# Side chains of a minibinder against a muconolactone isomerase domain

The target is a muconolactone isomerase domain-containing protein from Bacteroidota.

Target sequence: MMKDIYLVHITLPDVFTPKFYALIPPHRNKINELLEQGVIRSYSLDMERKNIWVFIEGISEQEVMDILSTFPIIKEVKVNITELAYFDSAPINFPDLIMN

Starting binder sequence: SLSPEAKEKLEELREDFERLVERFEELSIEFKGEEPPELNTDEVSLETIDEALFAMFLFFSRPELTDEERAQFEEVFERLIEVLEKVEEVKAQ

Folding the sequences together gives this model.
Amino acid sequence: MMKDIYLVHITLPDVFTPKFYALIPPHRNKINELLEQGVIRSYSLDMERKNIWVFIEGISEQEVMDILSTFPIIKEVKVNITELAYFDSAPINFPDLIMN
Amino acid sequence: SLSPEAKEKLEELREDFERLVERFEELSIEFKGEEPPELNTDEVSLETIDEALFAMFLFFSRPELTDEERAQFEEVFERLIEVLEKVEEVKAQ
């Protein structure tokens, strides 16, 4: 089966409650697992802590929704899924930089 | 205004908050060689604790941290959430 790339836009709650904060460490652990597996190609948060953008590989929108259902924060956020025609990114090959 | 007992409890929580921020600053210097933004620990409120929680979240979310380093930030983060819950309980009385 060929996999496609989906852009998932996650909208965070306006106010972080203690309940929501408590979900963040397990959520980060889940994201790290998915990054290691290559299921998630990238994960970013804006500086205002309002938005997360995730690039997820899947064979269907249903598979992407199933993956999202495993996110600890899923019940507390809004999600929008967009299937991409293509996804192109720079190769990740960064030697250590020496800055003077 | 708040009862004497509530004021005393809030001051204990403020001291806990201050110690957790100091621990966060120590970890930030140790793991990143950076001082985090200065955080207000002179009062304990939703605003001041929220600013601290977000600063901590940004630090432990960085991809260059090892799992062990991240776990140490997470411990401080989780303890600060407990402080927030207790502050809300005291102020709800």
């Amino acid at each position: 089966m060929m996999k496609d790339i989906y852009l998932v836009h996650i909208t965070l709650p306006d106010v972080f409650t203690p309940k929501f904060y408590a979900l963040i460490p397990p959520h980060r652990n889940k994201i790290n697992e998915l990054l290691e597996q290559g299921v998630i190609r990238s994960y970013s948060l804006d500086m205002e802590r309002k938005n997360i953008w995730v690039f997820i590989e899947g064979i269907s929108e249903q598979e992407v929704m199933d993956i999202l259902s495993t996110f600890p924060i899923i019940k507390e956020v809004k999600v929008n899924i967009t299937e991409l025609a293509y996804f192109d990114s720079a190769p990740i090959n960064f030697p250590d930089l020496i800055m003077n | 205004s708040l009862s004497p007992e509530a004021k005393e409890k809030l001051e204990e929580l403020r001291e806990d908050f201050e110690r957790l921020v100091e621990r966060f600053e120590e970890l930030s210097i140790e793991f990143k060689g950076e001082e985090p933004p200065e955080l207000n620990t002179d009062e304990v409120s939703l605003e001041t604790i929220d600013e601290a929680l977000f600063a901590m979240f940004l630090f432990f979310s960085r991809p260059e941290l090892t799992d062990e380093e991240r776990a140490q930030f997470e411990e401080v983060f989780e303890r600060l959430i407990e402080v927030l819950e207790k502050v809300e309980e005291v102020k709800a009385q």

Every structure and binding outcome described here is a computed prediction, not a measurement.

## Around the target's Tyr21, Pro25 and Arg49

What happens to predicted affinity when D50Q/R70Q is introduced into the starting binder, our first parent sequence?

Result: Predicted affinity falls. In the parent sequence, Asp50 on helix 2 makes a hydrogen bond to target Tyr21 and a salt bridge with target Arg49, while Arg70 on helix 3 lies near the like charge of target Arg28. The mutant cannot be placed reliably on the target, so its contacts are unknown. Losing the salt bridge may outweigh any relief from repulsion, but the two effects cannot be separated. Neither mutation is kept.

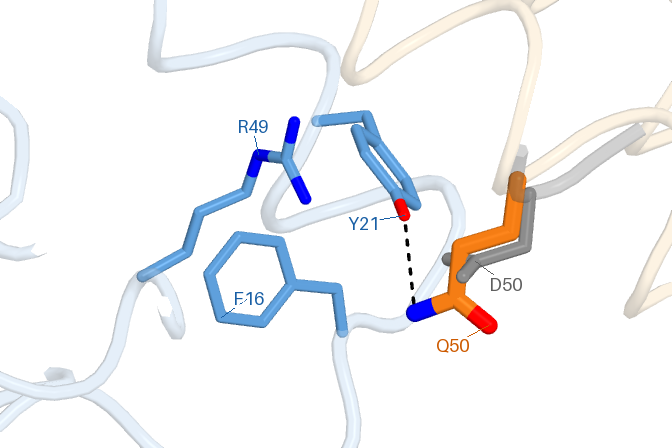
D50Q beside target Phe16, Tyr21 and Arg49, with the old side chain in gray, the new one in orange and target residues in blue. These views use one predicted model apiece and draw its polar contacts as dashes; a bond that most other predictions lack is treated as absent in the text.

Is the F54W mutant predicted to be the better binder?

Result: No, it is predicted to be comparable. Binder Phe54, on helix 2, rests against target Arg49, and the larger tryptophan reaches target Leu45 as well. Touching more of the target brings no evident benefit here, so Phe54 stays.

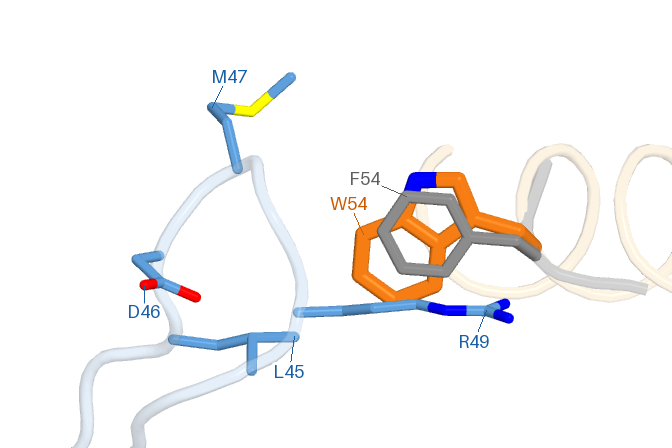
F54W with target Leu45, Asp46, Met47 and Arg49.

Suppose the parent sequence acquires F60W/F77I. Which way would binding move?

Result: Probably nowhere; the prediction stays flat. Binder Phe60 only grazes target Ile24 and Pro25, whereas Trp60 lies against Pro25 and Arg28. Binder Phe77 covers target Tyr21, Ile24 and Pro25, but Ile77 makes no lasting contact. The binder shifts, and its Phe57 picks up Tyr21 and Pro25. Gains on helix 2 plausibly offset the loss on helix 3. The parent sequence is unchanged.

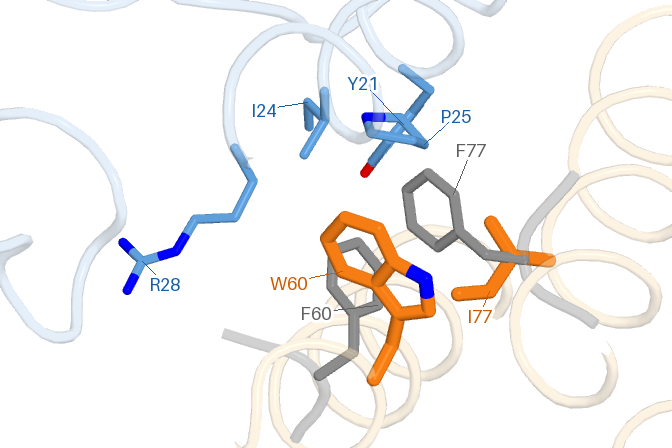
F60W/F77I with target Tyr21, Ile24, Pro25 and Arg28.

How does modelled affinity respond when the binder takes on L53M/E85L?

Result: Modelled affinity falls. Binder Leu53 sits against target Tyr21, and binder Glu85 against target Pro18. No trustworthy bound arrangement emerges for the mutant, so contacts cannot tell us whether the flexible methionine, the lost charge or both are responsible. The pair is set aside.

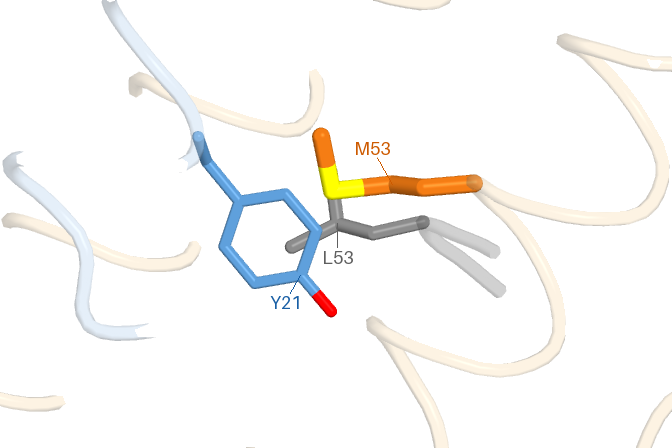
L53M beside target Tyr21.

Is D50A/E74D predicted to bind better than the parent sequence?

Result: No, the two are predicted to be about equal. Binder Ala50 gives up the hydrogen bond to target Tyr21 and the salt bridge to target Arg49, and only brushes those residues. However, the binder's neighbouring Glu51 now pairs with Arg49, which may compensate. Binder Asp74 meets target Pro25 as Glu74 does. Asp50 thus appears replaceable when another carboxylate steps in, though neither mutation is carried forward.

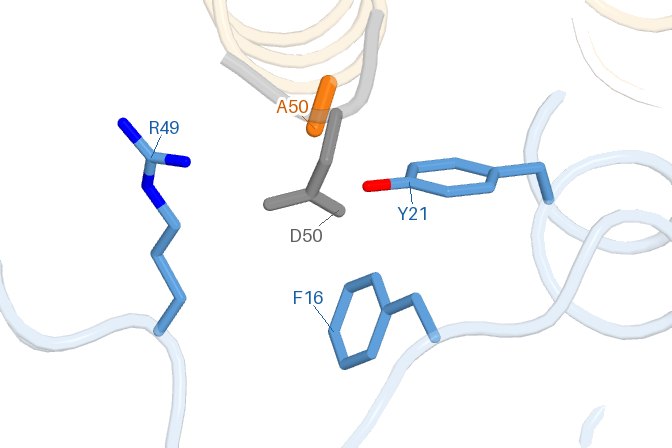
D50A with target Phe16, Tyr21 and Arg49.

## Along the target helix from Pro18 to Arg28

If the parent sequence were given K32L/E78N, in which direction would binding go?

Result: Upward, according to the prediction. Binder position 32, on helix 1, has no persistent contact with the target as lysine or leucine. Position 78, on helix 3, only skims target Pro25 as glutamate or asparagine. The contacts do not explain the gain, and neither mutation can be credited alone. Both enter the parent sequence.

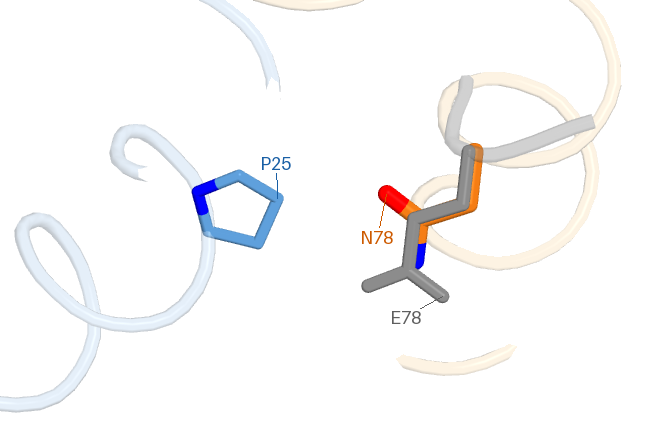
E78N near target Pro25.

What becomes of affinity when I81V/E88L is added?

Result: Predicted affinity rises. On binder helix 3, the smaller Val81 retains the contacts of Ile81 with target Pro18 and Tyr21, and Leu88 takes the place of Glu88 against Pro18. Elsewhere, binder Leu84 gains Tyr21, and binder Phe60 trades target Ile24 for Pro25. Leucine may suit the nonpolar proline ring better than a charged side chain does, and valine may let its neighbours settle, but their shares are unknown. This mutant becomes the parent sequence.

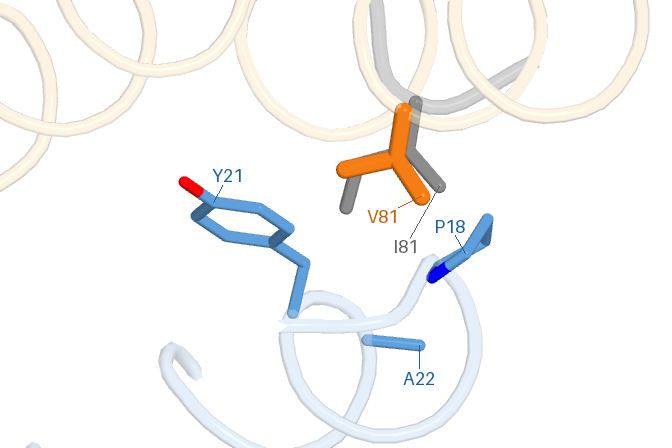
I81V with target Pro18, Tyr21 and Ala22.

Should we expect the L53I/S61V mutant to be the better binder?

Result: No, it is predicted to be far worse. Binder Ile53 still meets target Tyr21, and Val61 presses on target Arg28, which Ser61 scarcely reaches in this parent sequence. Meanwhile, binder Phe77 loses its contact with Tyr21. Both new side chains branch at the beta carbon, putting bulk close to the backbone of helix 2, and either might disturb the fit. Both are dropped.

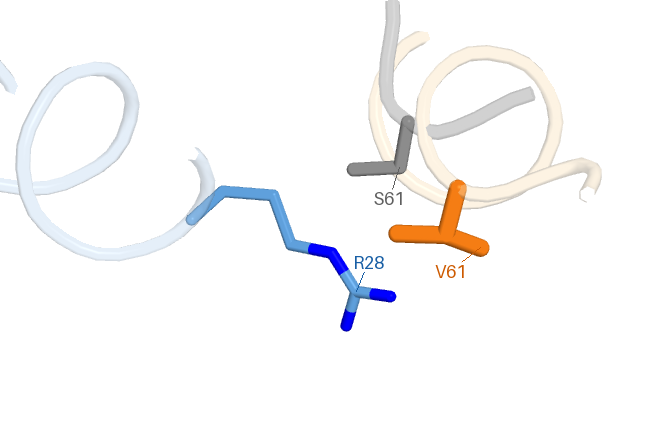
S61V beside target Arg28.

Imagine L53Y/E74V in the parent sequence. Where would binding go?

Result: Downward, the prediction says. Binder Tyr53 lies on target Tyr21 and Val74 on target Pro25, just as the old residues do, so the contacts offer no clear cause. Notice that methionine, isoleucine and tyrosine at position 53 all appear in mutants with poorer predictions. This suggests that leucine's shape matters, although each comes with a second mutation. We keep Leu53 and Glu74.

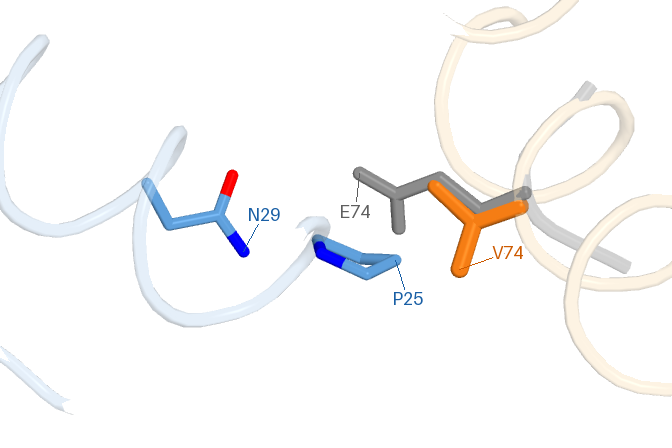
E74V with target Pro25 and Asn29.

## The target loop at Val15 and Phe16

What happens to affinity when L46Y is introduced into the binder?

Result: Computed affinity rises. Leu46, on binder helix 2, hardly reaches target Val15 and Phe16. Tyr46 rests on Val15 and forms a hydrogen bond to the backbone of Phe16, while binder Asp50 gains a backbone hydrogen bond to target Tyr21. Loops often leave backbone groups available, and tyrosine seems to suit this one by offering both a ring for packing and a hydroxyl for bonding. The gain belongs to this single mutation, which joins the parent sequence.

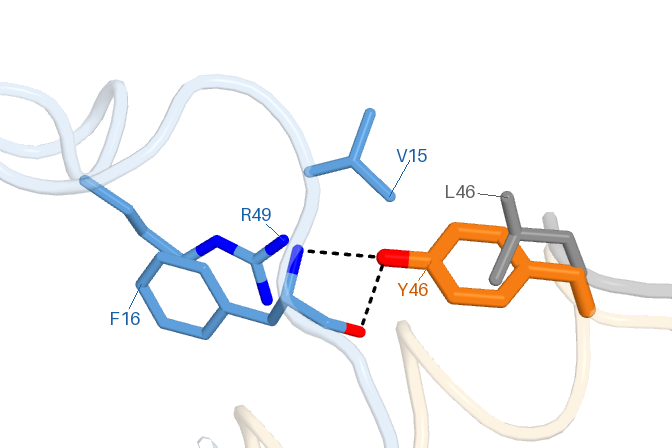
L46Y with target Val15, Phe16 and Arg49.

## The target's Ile24, Pro25 and Leu45 patch

Is the E74H mutant predicted to bind more tightly?

Result: No, its predicted binding is similar. Binder His74 leans on target Pro25 as the glutamate does, and binder Phe60 gains contact with target Ile24. A negative charge seems unnecessary at position 74, which makes sense opposite an uncharged proline. The mutation is not adopted.

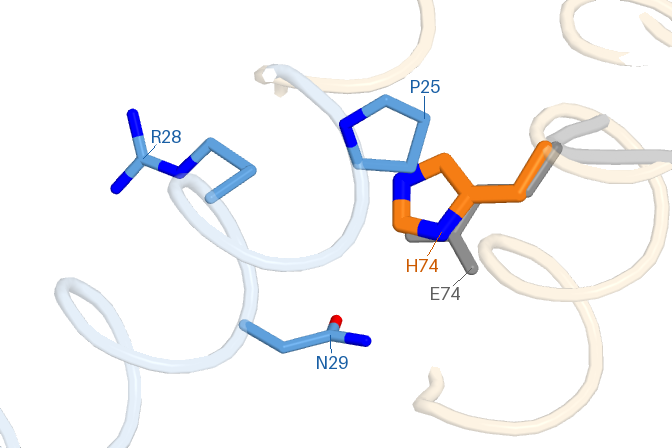
E74H with target Pro25, Arg28 and Asn29.

Were the parent sequence to acquire F57Q, which way would binding shift?

Result: Probably neither way, as modelled binding is level. Binder Phe57 spans target Ile24 and Leu45. Gln57 keeps only Ile24, and the backbone hydrogen bond between binder Asp50 and target Tyr21 disappears. These losses have little apparent cost, so an aromatic ring may not be essential here. Phe57 nevertheless remains.

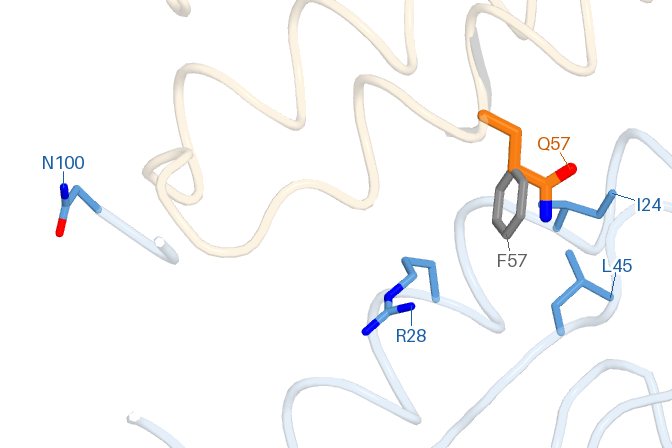
F57Q with target Ile24, Arg28, Leu45 and Asn100.

## On either side of the target's Tyr21

What does D50W do to affinity for the target?

Result: Predicted affinity falls sharply. Binder Trp50 lies against target Phe16, Tyr21 and Arg49, but the aspartate's hydrogen bonds to Tyr21 and its salt bridge with Arg49 are gone. Recall that alanine is tolerated in D50A/E74D, where binder Glu51 takes over the bridge. No such substitute appears here, so the likely trouble is a bulky ring in a polar site combined with an unreplaced charge pair. Asp50 is retained.

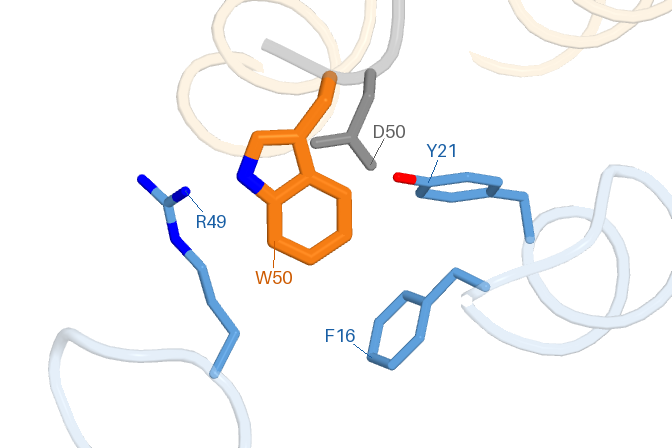
D50W with target Phe16, Tyr21 and Arg49.

Does F54W/N78D come out as the better predicted binder?

Result: No, the prediction is much the same. Binder Trp54 again adds target Leu45 to the Arg49 contact, and binder Asp78, like Asn78, only grazes target Pro25. Binder Asp50 loses its backbone hydrogen bond to target Tyr21. As with F54W alone, the larger ring brings no evident advantage, and the parent sequence stands.

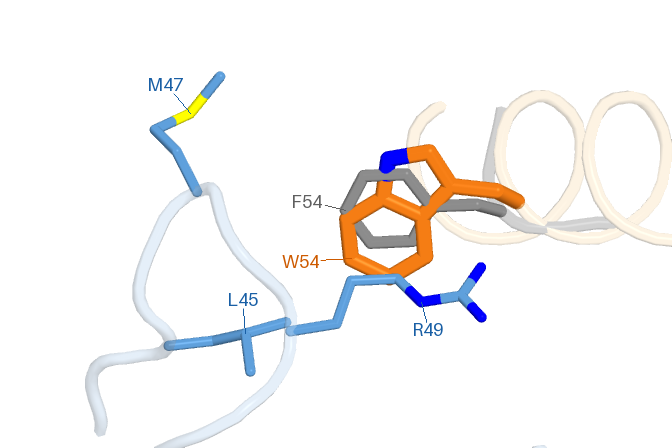
F54W with target Leu45, Met47 and Arg49.

If we place F60H/L84F in the parent sequence, how would binding move?

Result: Most likely downward, by the prediction. Binder Phe60 now rests on target Arg28, and so does His60. Binder Phe84 touches target Pro18 and Tyr21, as Leu84 does. With the partners unchanged, the contacts leave the decline unexplained. Histidine may offer arginine a poorer ring face, or phenylalanine may be too bulky at position 84. Neither is kept.

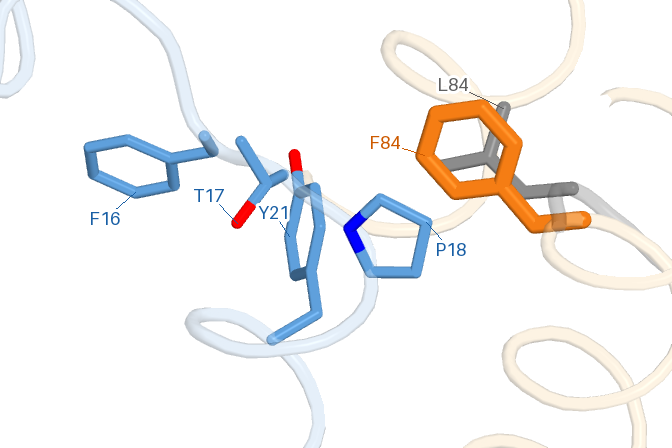
L84F with target Phe16, Thr17, Pro18 and Tyr21.

How does affinity change when the binder receives F54K?

Result: Predicted affinity holds steady. Where binder Phe54 meets only target Arg49, Lys54 lies against Phe16, Tyr21 and Arg49 and makes a backbone hydrogen bond to Arg49. Binder Phe57 gains Tyr21 and Arg49, and binder Leu58 also reaches Arg49. In exchange, binder Asp50 loses its salt bridge, and binder Phe60 leaves target Arg28. The gains and losses appear to cancel, and Phe54 stays.

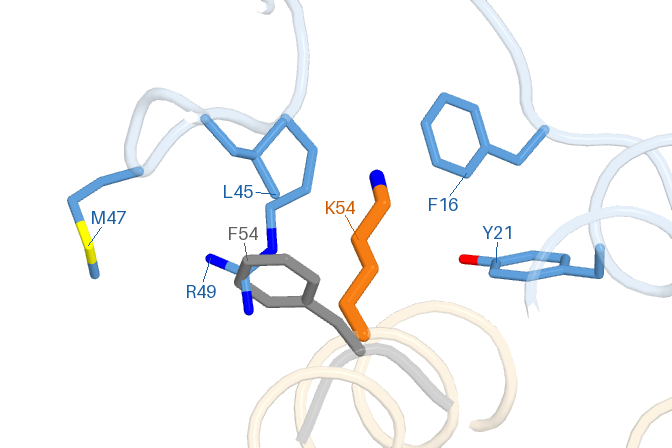
F54K with target Phe16, Tyr21, Leu45, Met47 and Arg49.

## The interface as a whole

The best design of the series carries K32L/L46Y/E78N/I81V/E88L. It is predicted to bind far better than the starting binder, and its interface is modelled with confidence.

Final binder sequence: SLSPEAKEKLEELREDFERLVERFEELSIEFLGEEPPELNTDEVSYETIDEALFAMFLFFSRPELTDEERAQFEEVFNRLVEVLEKVLEVKAQ

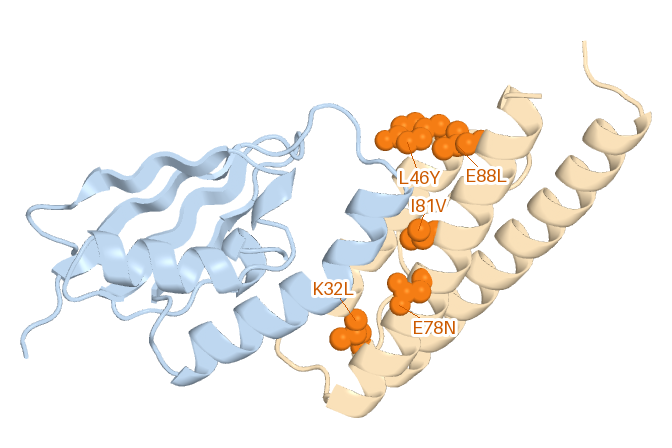
The whole final complex, with the target in pale blue, the binder in pale orange and the side chains that differ from the start as orange spheres.

So what does this target want from a binder? On binder helix 2, the predictions favor tyrosine at position 46, where it engages the target's Val15 and the backbone of Phe16. They also favor a small side chain at 50 and a carboxylate within reach of target Arg49, both of which Asp50 supplies. Leucine is the safest choice at 53, against target Tyr21. Binder Phe54, Phe57 and Phe60 complete this face, although tryptophan or lysine at 54 and glutamine at 57 are predicted to serve about as well.

On binder helix 3, the predictions favor a largely nonpolar surface against the target's Pro18, Tyr21, Ile24 and Pro25. The aromatic Phe77 and the aliphatic Val81, Leu84 and Leu88 provide it, flanked by Glu74 and Glu85, and position 74 need not be acidic. Binder Leu32 and Asn78 are favored as a pair, for reasons the contacts do not reveal.

The predictions argue most directly against tryptophan at binder position 50. They also disfavor L53I/S61V strongly, and D50Q/R70Q, L53M/E85L, L53Y/E74V and F60H/L84F to a lesser degree, though each of those warnings applies to the pair. Extra bulk alone brings no predicted reward, and the favored side chains seem to be those whose size and polarity match the patch they face.